Biochemist: The target is a bacterial DUF2442 domain-containing protein.

Target sequence: MDFIPHVVEAEYIKNYTIRLRFSDGSIKIVSLESYVERGGVFSSLKDKEFFKNFFIDLNTLCWPNGADIAPERLYEIGKKVSNEMLEVAYEKS

Starting nanobody, numbered sequentially like the target: DVQLVESGGGLVQPGGSLRLSCAASGFTGSLLFQGWFRQAPGKEREFIGAIKVSSGKTYYEVSEKGRFTISRDNSKNTLYLQMNSLRPEDTAVYYCAAIESLGVSRSRRYWGQGTLVTVSS

Co-folded model of the target and the binder:
């Protein structure tokens, strides 16, 4: 069974983008626009103020309405941090 | 551990009103959110709304049409749900939830036992 790192830190960047630190020490930037479009429990995330109210529970990102995203999915879609990627993420606010 | 005690449920006629209460105690960290969910027979639990404890700002499920109002008495750590213009489809068990901060980047969600609201003529 493969080890799946869990989320240990999360920081809002802008729009629907969050910087995550995983238990393996990696830092990744995730864009969650596709989740905002899914509907259901994720439809509330269209409101950026509500989106910013994420917290870490169950080793992953959660929101007060019960939405969560599997940590392996966040790890899969996350992009490793680089100076260039950080600059692009912050500039596209 | 956090304890959440709901009260105020009962039988009410269509068009009536009820006010639910949820008293929170036993937390050692700060409460970040308290909120309301409900679960009708044969359906999934659904979010009604929540209040951010530090700011008092409320957030409602996107389909909510203003019949329900969330408020909180900070001195009593008690969350309220005012339900007006009740309809039979509002019949459900109503659950209080709270999110406690446990330190840096750690939180825990707690649930109350639920209180039954029945809307029937």
């Amino acid at each position: 069974m493969d080890f799946i790192p869990h989320v240990v830190e999360a920081e809002y960047i802008k729009n629907y983008t969050i910087r995550l630190r995983f238990s393996d020490g990696s830092i990744k930037i995730v864009s969650l626009e596709s989740y905002v479009e899914r509907g259901g429990v994720f439809s509330s995330l269209k409101d950026k103020e509500f989106f910013k109210n994420f917290f870490i529970d169950l080793n992953t990102l959660c929101w007060p309405n019960g939405a969560d995203i599997a940590p392996e999915r966040l790890y899969e879609i996350g992009k490793k941090v680089s100076n260039e990627m950080l600059e692009v993420a912050y500039e596209k606010s | 551990d956090v304890q959440l005690v709901e009260s105020g449920g009962g039988l009410v006629q269509p068009g009536g009103s009820l006010r639910l209460s949820c008293a929170a105690s036993g937390f050692t960290g700060s409460l970040l959110f308290q909120g309301w969910f409900r679960q009708a027979p044969g359906k999934e639990r659904e979010f009604i709304g929540a209040i951010k404890v530090s700011s008092g700002k409320t957030y409602y499920e996107v389909s909510e049409k203003g019949r329900f109002t969330i408020s909180r008495d900070n001195s009593k750590n008690t969350l309220y749900l005012q339900m007006n213009s009740l309809r039979p489809e509002d019949t459900a068990v109503y659950y209080c939830a709270a999110i406690e901060s446990l330190g840096v980047s750690r939180s825990r969600r707690y649930w109350g036992q639920g209180t039954l609201v029945t809307v029937s003529s």

Structural biologist: Nothing here has been measured; the structures and all effects on binding are a model's predictions.

Biochemist: What does the binder edit R106Y do?

Structural biologist: R106, in CDR3, only grazes the target's I56. The calculation is indifferent to the edit, so the starting design remains the incumbent, our best so far. Tyrosine just brushes target V8 and I56, probably too lightly to matter.

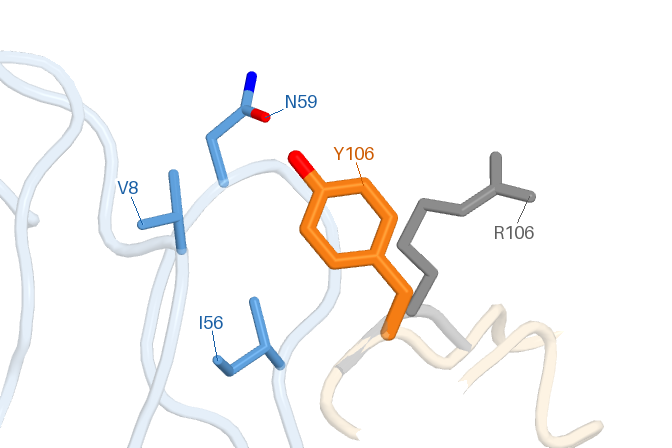
R106Y, with the old side chain in gray, the new one in orange, and target V8, I56 and N59 in blue. Only one of the repeated predictions is pictured each time, with dashes for its possible hydrogen bonds; the text goes by what most predictions agree on, which may be fewer bonds.

Biochemist: And S105R, next door?

Structural biologist: The serine makes glancing contact with target V8, E9 and I56. Arginine is strongly favored, and this variant becomes the incumbent. R105 lies against target F54, hydrogen-bonds to the backbone of target K52 and F54, and pairs its own backbone with that of I56. Binder R106 also gains a hydrogen bond to the backbone of target V8. Arginine's length and hydrogen-bond donors probably let it engage carbonyls that serine cannot reach.

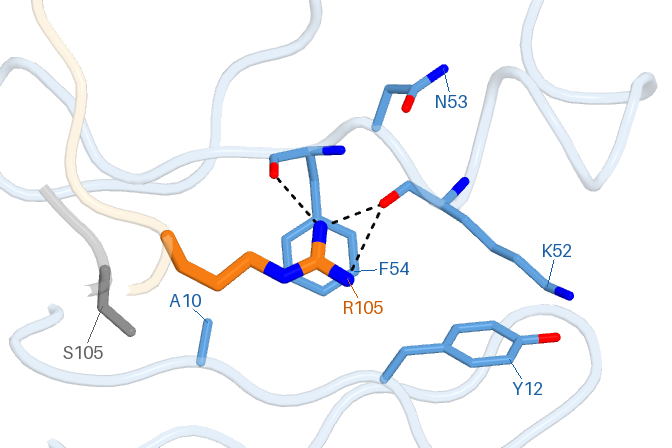
S105R, with the old binder laid onto the new pose, beside target A10, Y12, K52, N53 and F54.

Biochemist: What about S107Y?

Structural biologist: S107, also in CDR3, rests on target F55 and shares a backbone hydrogen bond with I56. The calculation strongly disfavors tyrosine. No reliable binding pose emerges, so I can only infer that the ring is too bulky where the two backbones meet.

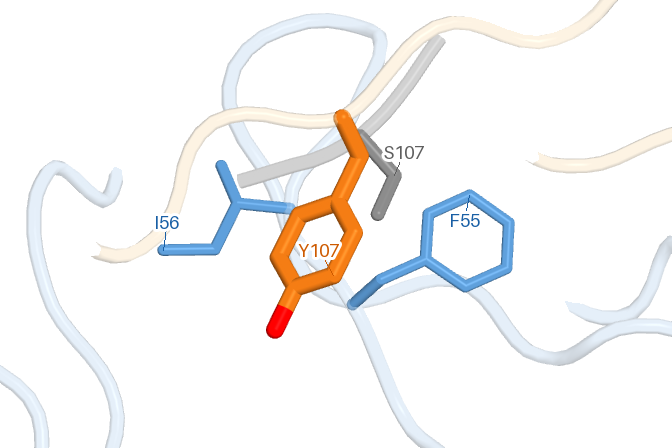
S107Y beside target F55 and I56.

Biochemist: How does Y59L fare, in CDR2?

Structural biologist: The incumbent's Y59 leans on target F50. Leucine is heavily disfavored. It touches target E49, F50 and N53, and binder F33, F47 and K57 pick up contacts, but R105 loses its side-chain hold on target K52 and F54. The binder seems to shift, at a cost the added contacts do not repay.

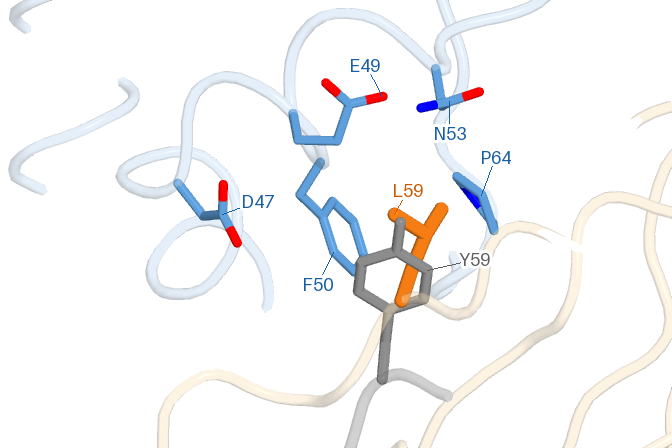
Y59L among target D47, E49, F50, N53 and P64.

Biochemist: Suppose the charge at 105 is reversed, with R105D.

Structural biologist: That replaces the arginine bonded to the backbone of target K52, F54 and I56, and it is disfavored by a wide margin. Those bonds vanish, as does the one from binder R106 to target V8. Aspartate cannot donate hydrogen bonds from its side chain, and it sits against target E9, where like charges probably repel.

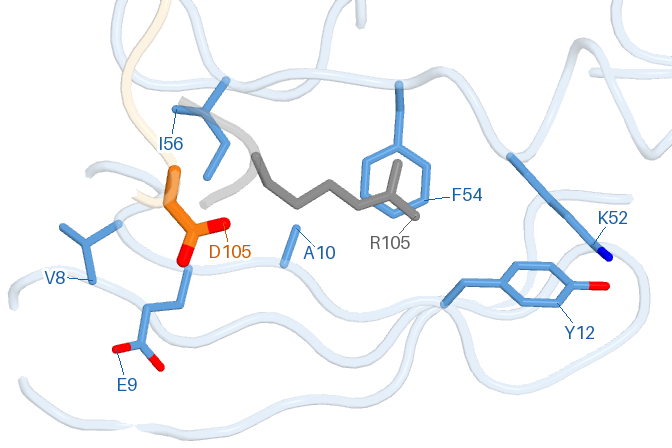
R105D with target residues including E9, K52, F54 and I56.

Biochemist: What happens with F33Y, in CDR1?

Structural biologist: F33 nestles against target N53 and P64. Tyrosine is strongly disfavored, and the model cannot place the binder with confidence. Only a hydroxyl has been added, which suggests the site lacks either room or a partner for it.

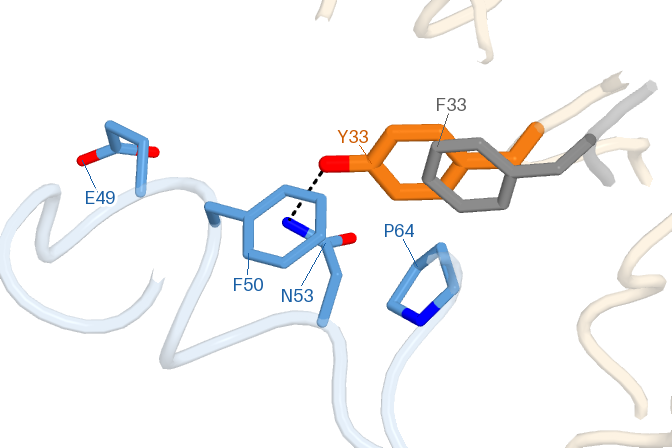
F33Y near target E49, F50, N53 and P64.

Biochemist: And R105Q+R106N together?

Structural biologist: R105 holds target K52, F54 and I56, while R106 touches target V8 and bonds to its backbone. The calculation disfavors the pair. Q105 turns to target E9 and the backbone of A10, and N106 finds no lasting contact. Glutamine's new bond may be partial compensation, but this trial cannot separate the edits.

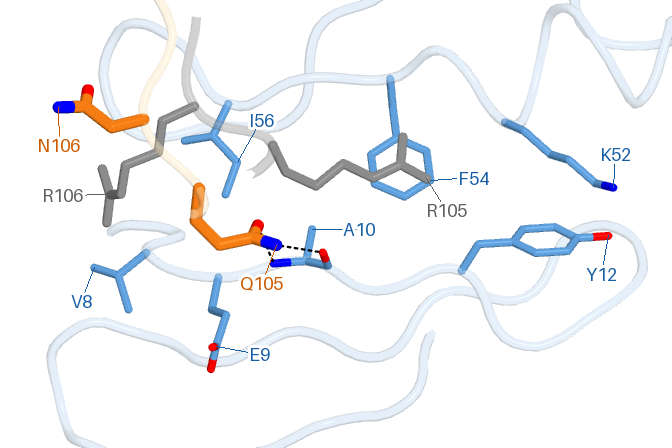
R105Q+R106N with target residues including V8, E9, A10, K52 and F54.

Biochemist: What does I99E do?

Structural biologist: I99, in CDR3, sits against target F55 and P64. Glutamate is sharply disfavored. It keeps F55 but loses P64, and binder R109 trades its bond to the backbone of target W63 for contact with P64. A carboxylate is probably a poor match for this nonpolar patch.

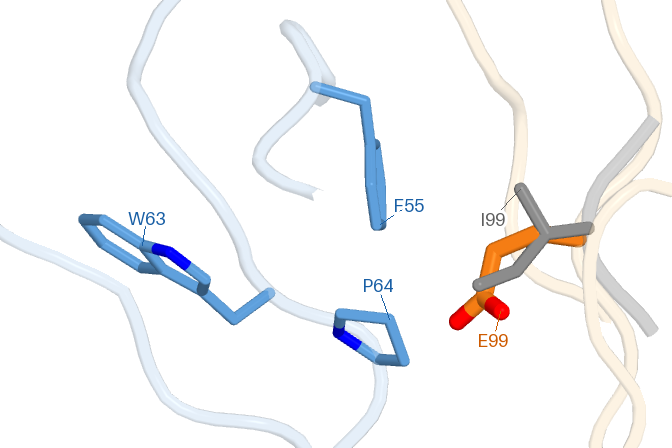
I99E beside target F55, W63 and P64.

Biochemist: How about K52H+S107I?

Structural biologist: The binder's own K52, in CDR2, hydrogen-bonds to target N53, and S107 lies along target F55 and I56. The combination is strongly disfavored and yields no dependable pose. Histidine may fall short of N53, or branched isoleucine may crowd the paired backbones; either or both could be responsible.

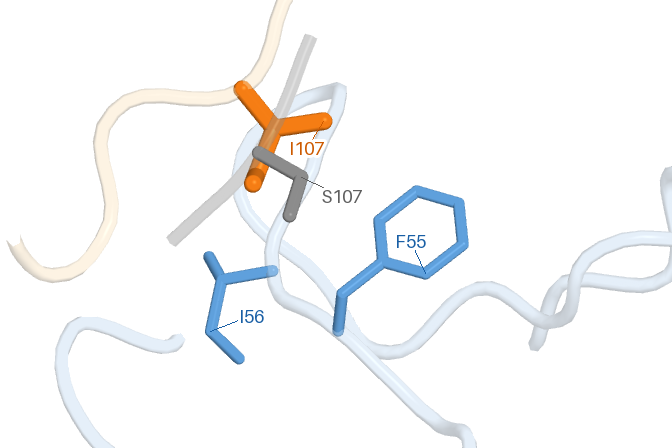
The S107I edit beside target F55 and I56.

Biochemist: What if R105G removes that side chain altogether?

Structural biologist: The arginine side chain reaches target K52 and F54, with its backbone bonded to I56. The calculation heavily disfavors glycine, which only skims I56. Despite a few gains elsewhere, binder R106 loses its bond to target V8, and the backbones of S107 and R109 lose theirs to target I56 and D57. Arginine may therefore help seat the surrounding loop.

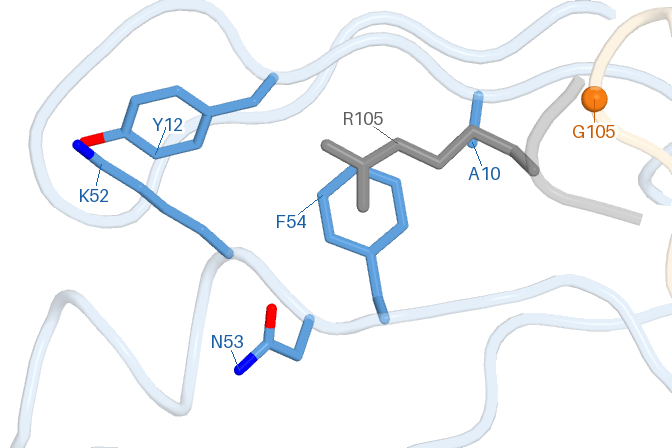
R105G with target A10, Y12, K52, N53 and F54.

Biochemist: Back in CDR1, what about F33L?

Structural biologist: This swaps out the ring that meets target N53 and P64. It is strongly disfavored, with no trustworthy pose to inspect. Taken with F33Y, it suggests that the site selects for phenylalanine's particular shape and that hydrophobicity alone is insufficient.

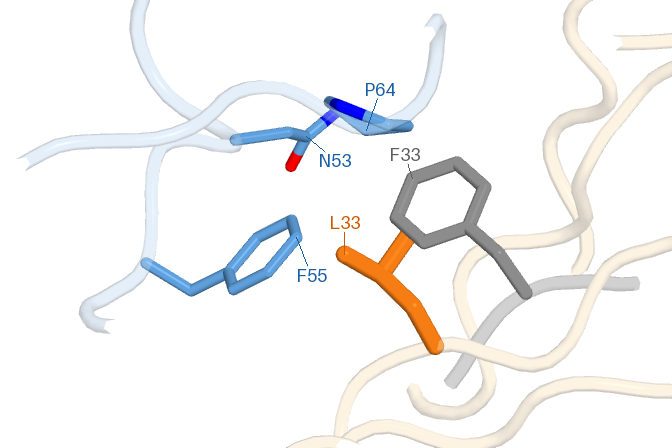
F33L near target N53, F55 and P64.

Biochemist: And S107E?

Structural biologist: Serine here contacts target F55 and pairs with the I56 backbone. Glutamate is disfavored by a large margin. It still touches F55, but the pairing is gone, and binder R105 lets go of target K52 and F54. A new salt bridge from binder R109 to target D57 does not make up for that. The longer, charged side chain probably displaces the loop.

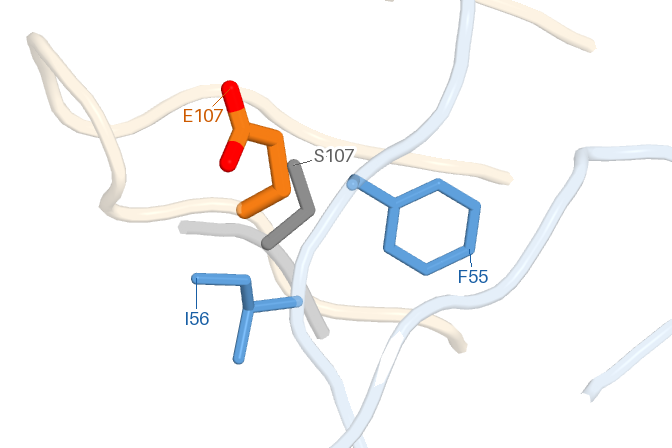
S107E beside target F55 and I56.

Biochemist: What comes of R109L, further along CDR3?

Structural biologist: R109 bonds through its backbone to target D57, and also hydrogen-bonds to the backbone of target W63 and P64. The calculation strongly disfavors leucine and leaves the pose uncertain. A likely reason is that a hydrocarbon side chain cannot replace arginine's bonds to carbonyls.

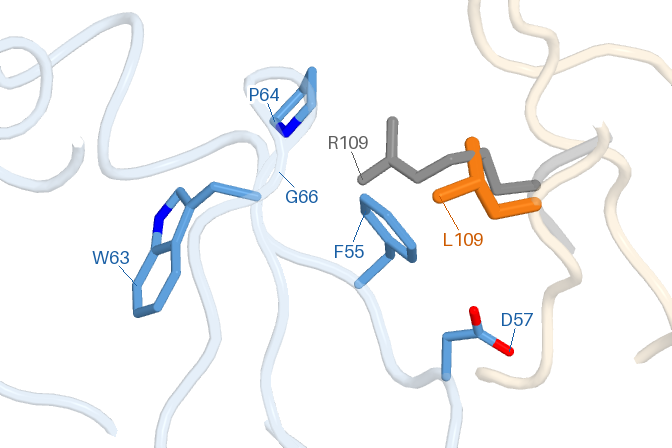
R109L among target F55, D57, W63, P64 and G66.

Biochemist: And its neighbor, with R108S?

Structural biologist: R108 makes only faint contact with target D57. Serine is strongly disfavored. It grazes D57 too, so the local contacts do not explain the result. However, binder R105 leaves target K52 and F54 for a salt bridge with target E11, near the like charge of target R19. The effect may be indirect, through the loop's conformation.

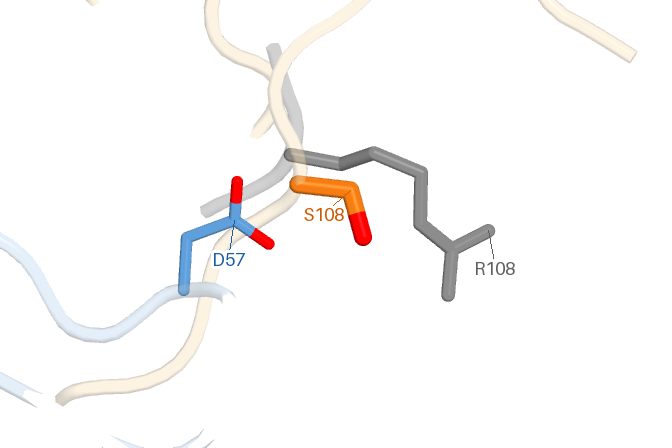
R108S beside target D57.

Biochemist: How does R106I fare?

Structural biologist: In the incumbent, R106 rests on target V8 and bonds to its backbone. Isoleucine is favored by the calculation and joins S105R in the new incumbent. It gives up V8 and settles against target I56. A compact nonpolar contact there is apparently worth more than a hydrogen bond from a flexible arginine.

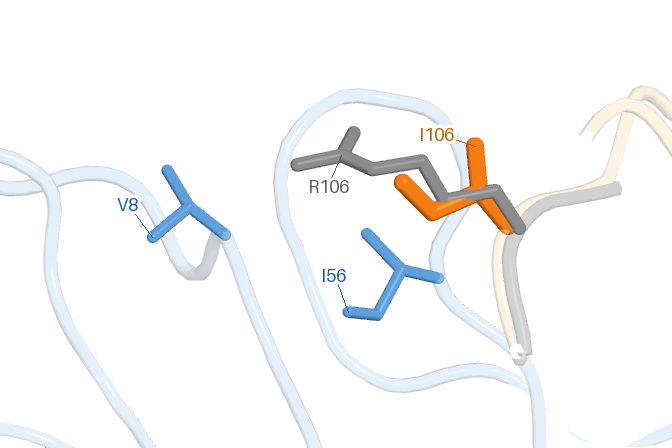
R106I beside target V8 and I56.

Biochemist: With I106 in place, what does R105G do?

Structural biologist: R105 still engages target K52, F54 and I56. Glycine is again heavily disfavored and retains only a trace of contact with I56. This time the other contacts hold, which suggests that arginine's own interactions matter apart from any support they give the loop.

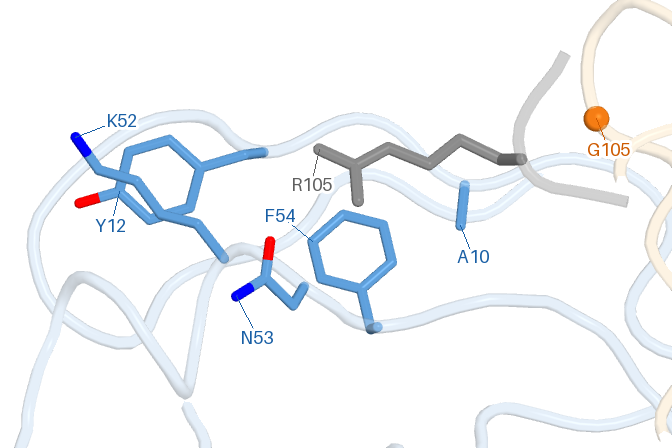
R105G near target A10, Y12, K52, N53 and F54.

Biochemist: What about T58I+S107A?

Structural biologist: T58, in CDR2, has no persistent contact with the target, while S107 meets target F55 and I56. The calculation favors the pair, and both edits enter the incumbent. A107 preserves serine's contacts, I58 still makes none consistently, and binder Y59 gains a hydrogen bond to target N53. Alanine may suit the tight spot beside F55, or I58 may reposition Y59, but neither edit can be credited alone.

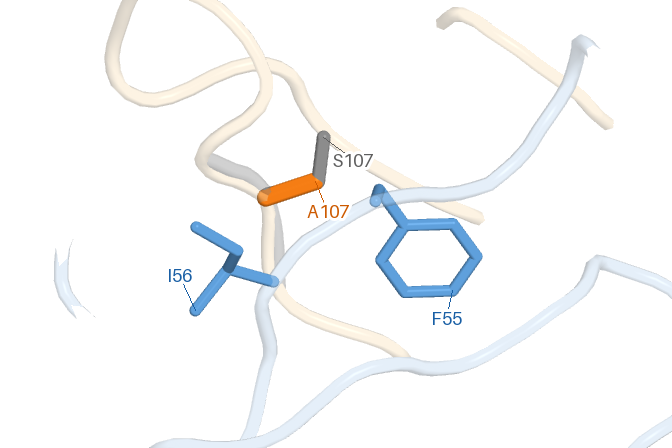
The S107A edit beside target F55 and I56.

Biochemist: And I106L?

Structural biologist: I106 lies against target I56. The calculation has no real preference, so the incumbent stays. Leucine makes the same contact, suggesting that the branching of the aliphatic side chain matters little here.

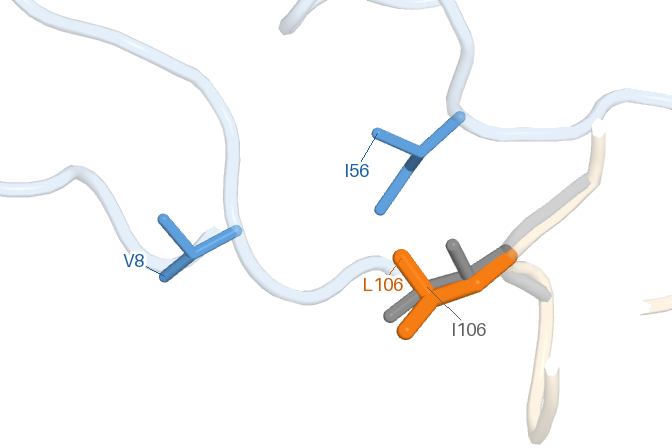
I106L beside target V8 and I56.

Biochemist: Which design ranks highest overall?

Structural biologist: The one carrying T58I+S105R+R106I+S107A. It is strongly favored over the start, and its interface is predicted with confidence.

Its sequence: DVQLVESGGGLVQPGGSLRLSCAASGFTGSLLFQGWFRQAPGKEREFIGAIKVSSGKIYYEVSEKGRFTISRDNSKNTLYLQMNSLRPEDTAVYYCAAIESLGVRIARRYWGQGTLVTVSS

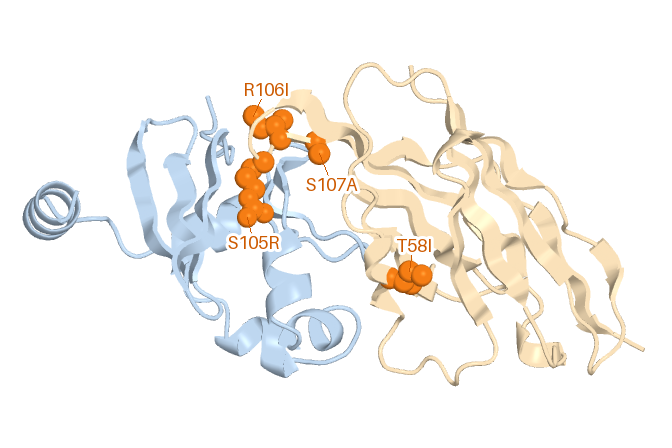
The whole final complex, with the target in pale blue, the binder in pale orange, and side chains that differ from the start as orange spheres.

Biochemist: So what does this target want from a binder?

Structural biologist: The predictions favor a CDR3 that runs along the target strand from F55 to D57, held by backbone hydrogen bonds from binder positions 105, 107 and 109. They favor arginine at 105, reaching the backbone of target K52 and F54, and at 109, reaching that of W63. Between these, they prefer isoleucine or leucine at 106 against target I56, a small alanine or serine at 107 against F55, and arginine over serine at 108 despite its scant contact.

Around target P64, the preferred binder residues are nonpolar: phenylalanine at 33 and isoleucine at 99. Tyrosine is favored at binder 59, where it meets target F50 and joins binder K52 in bonding to target N53. The framework adds F37 and F47 against target N65, and V62 against target S43 and S44, though no trial varies them.

The calculation argues against acidic residues at binder 99, 105 or 107, bulk at 107, shorter side chains at 105 or 109, and even modest changes at 33. New contacts elsewhere are not predicted to pay off when they come with R105 leaving its site.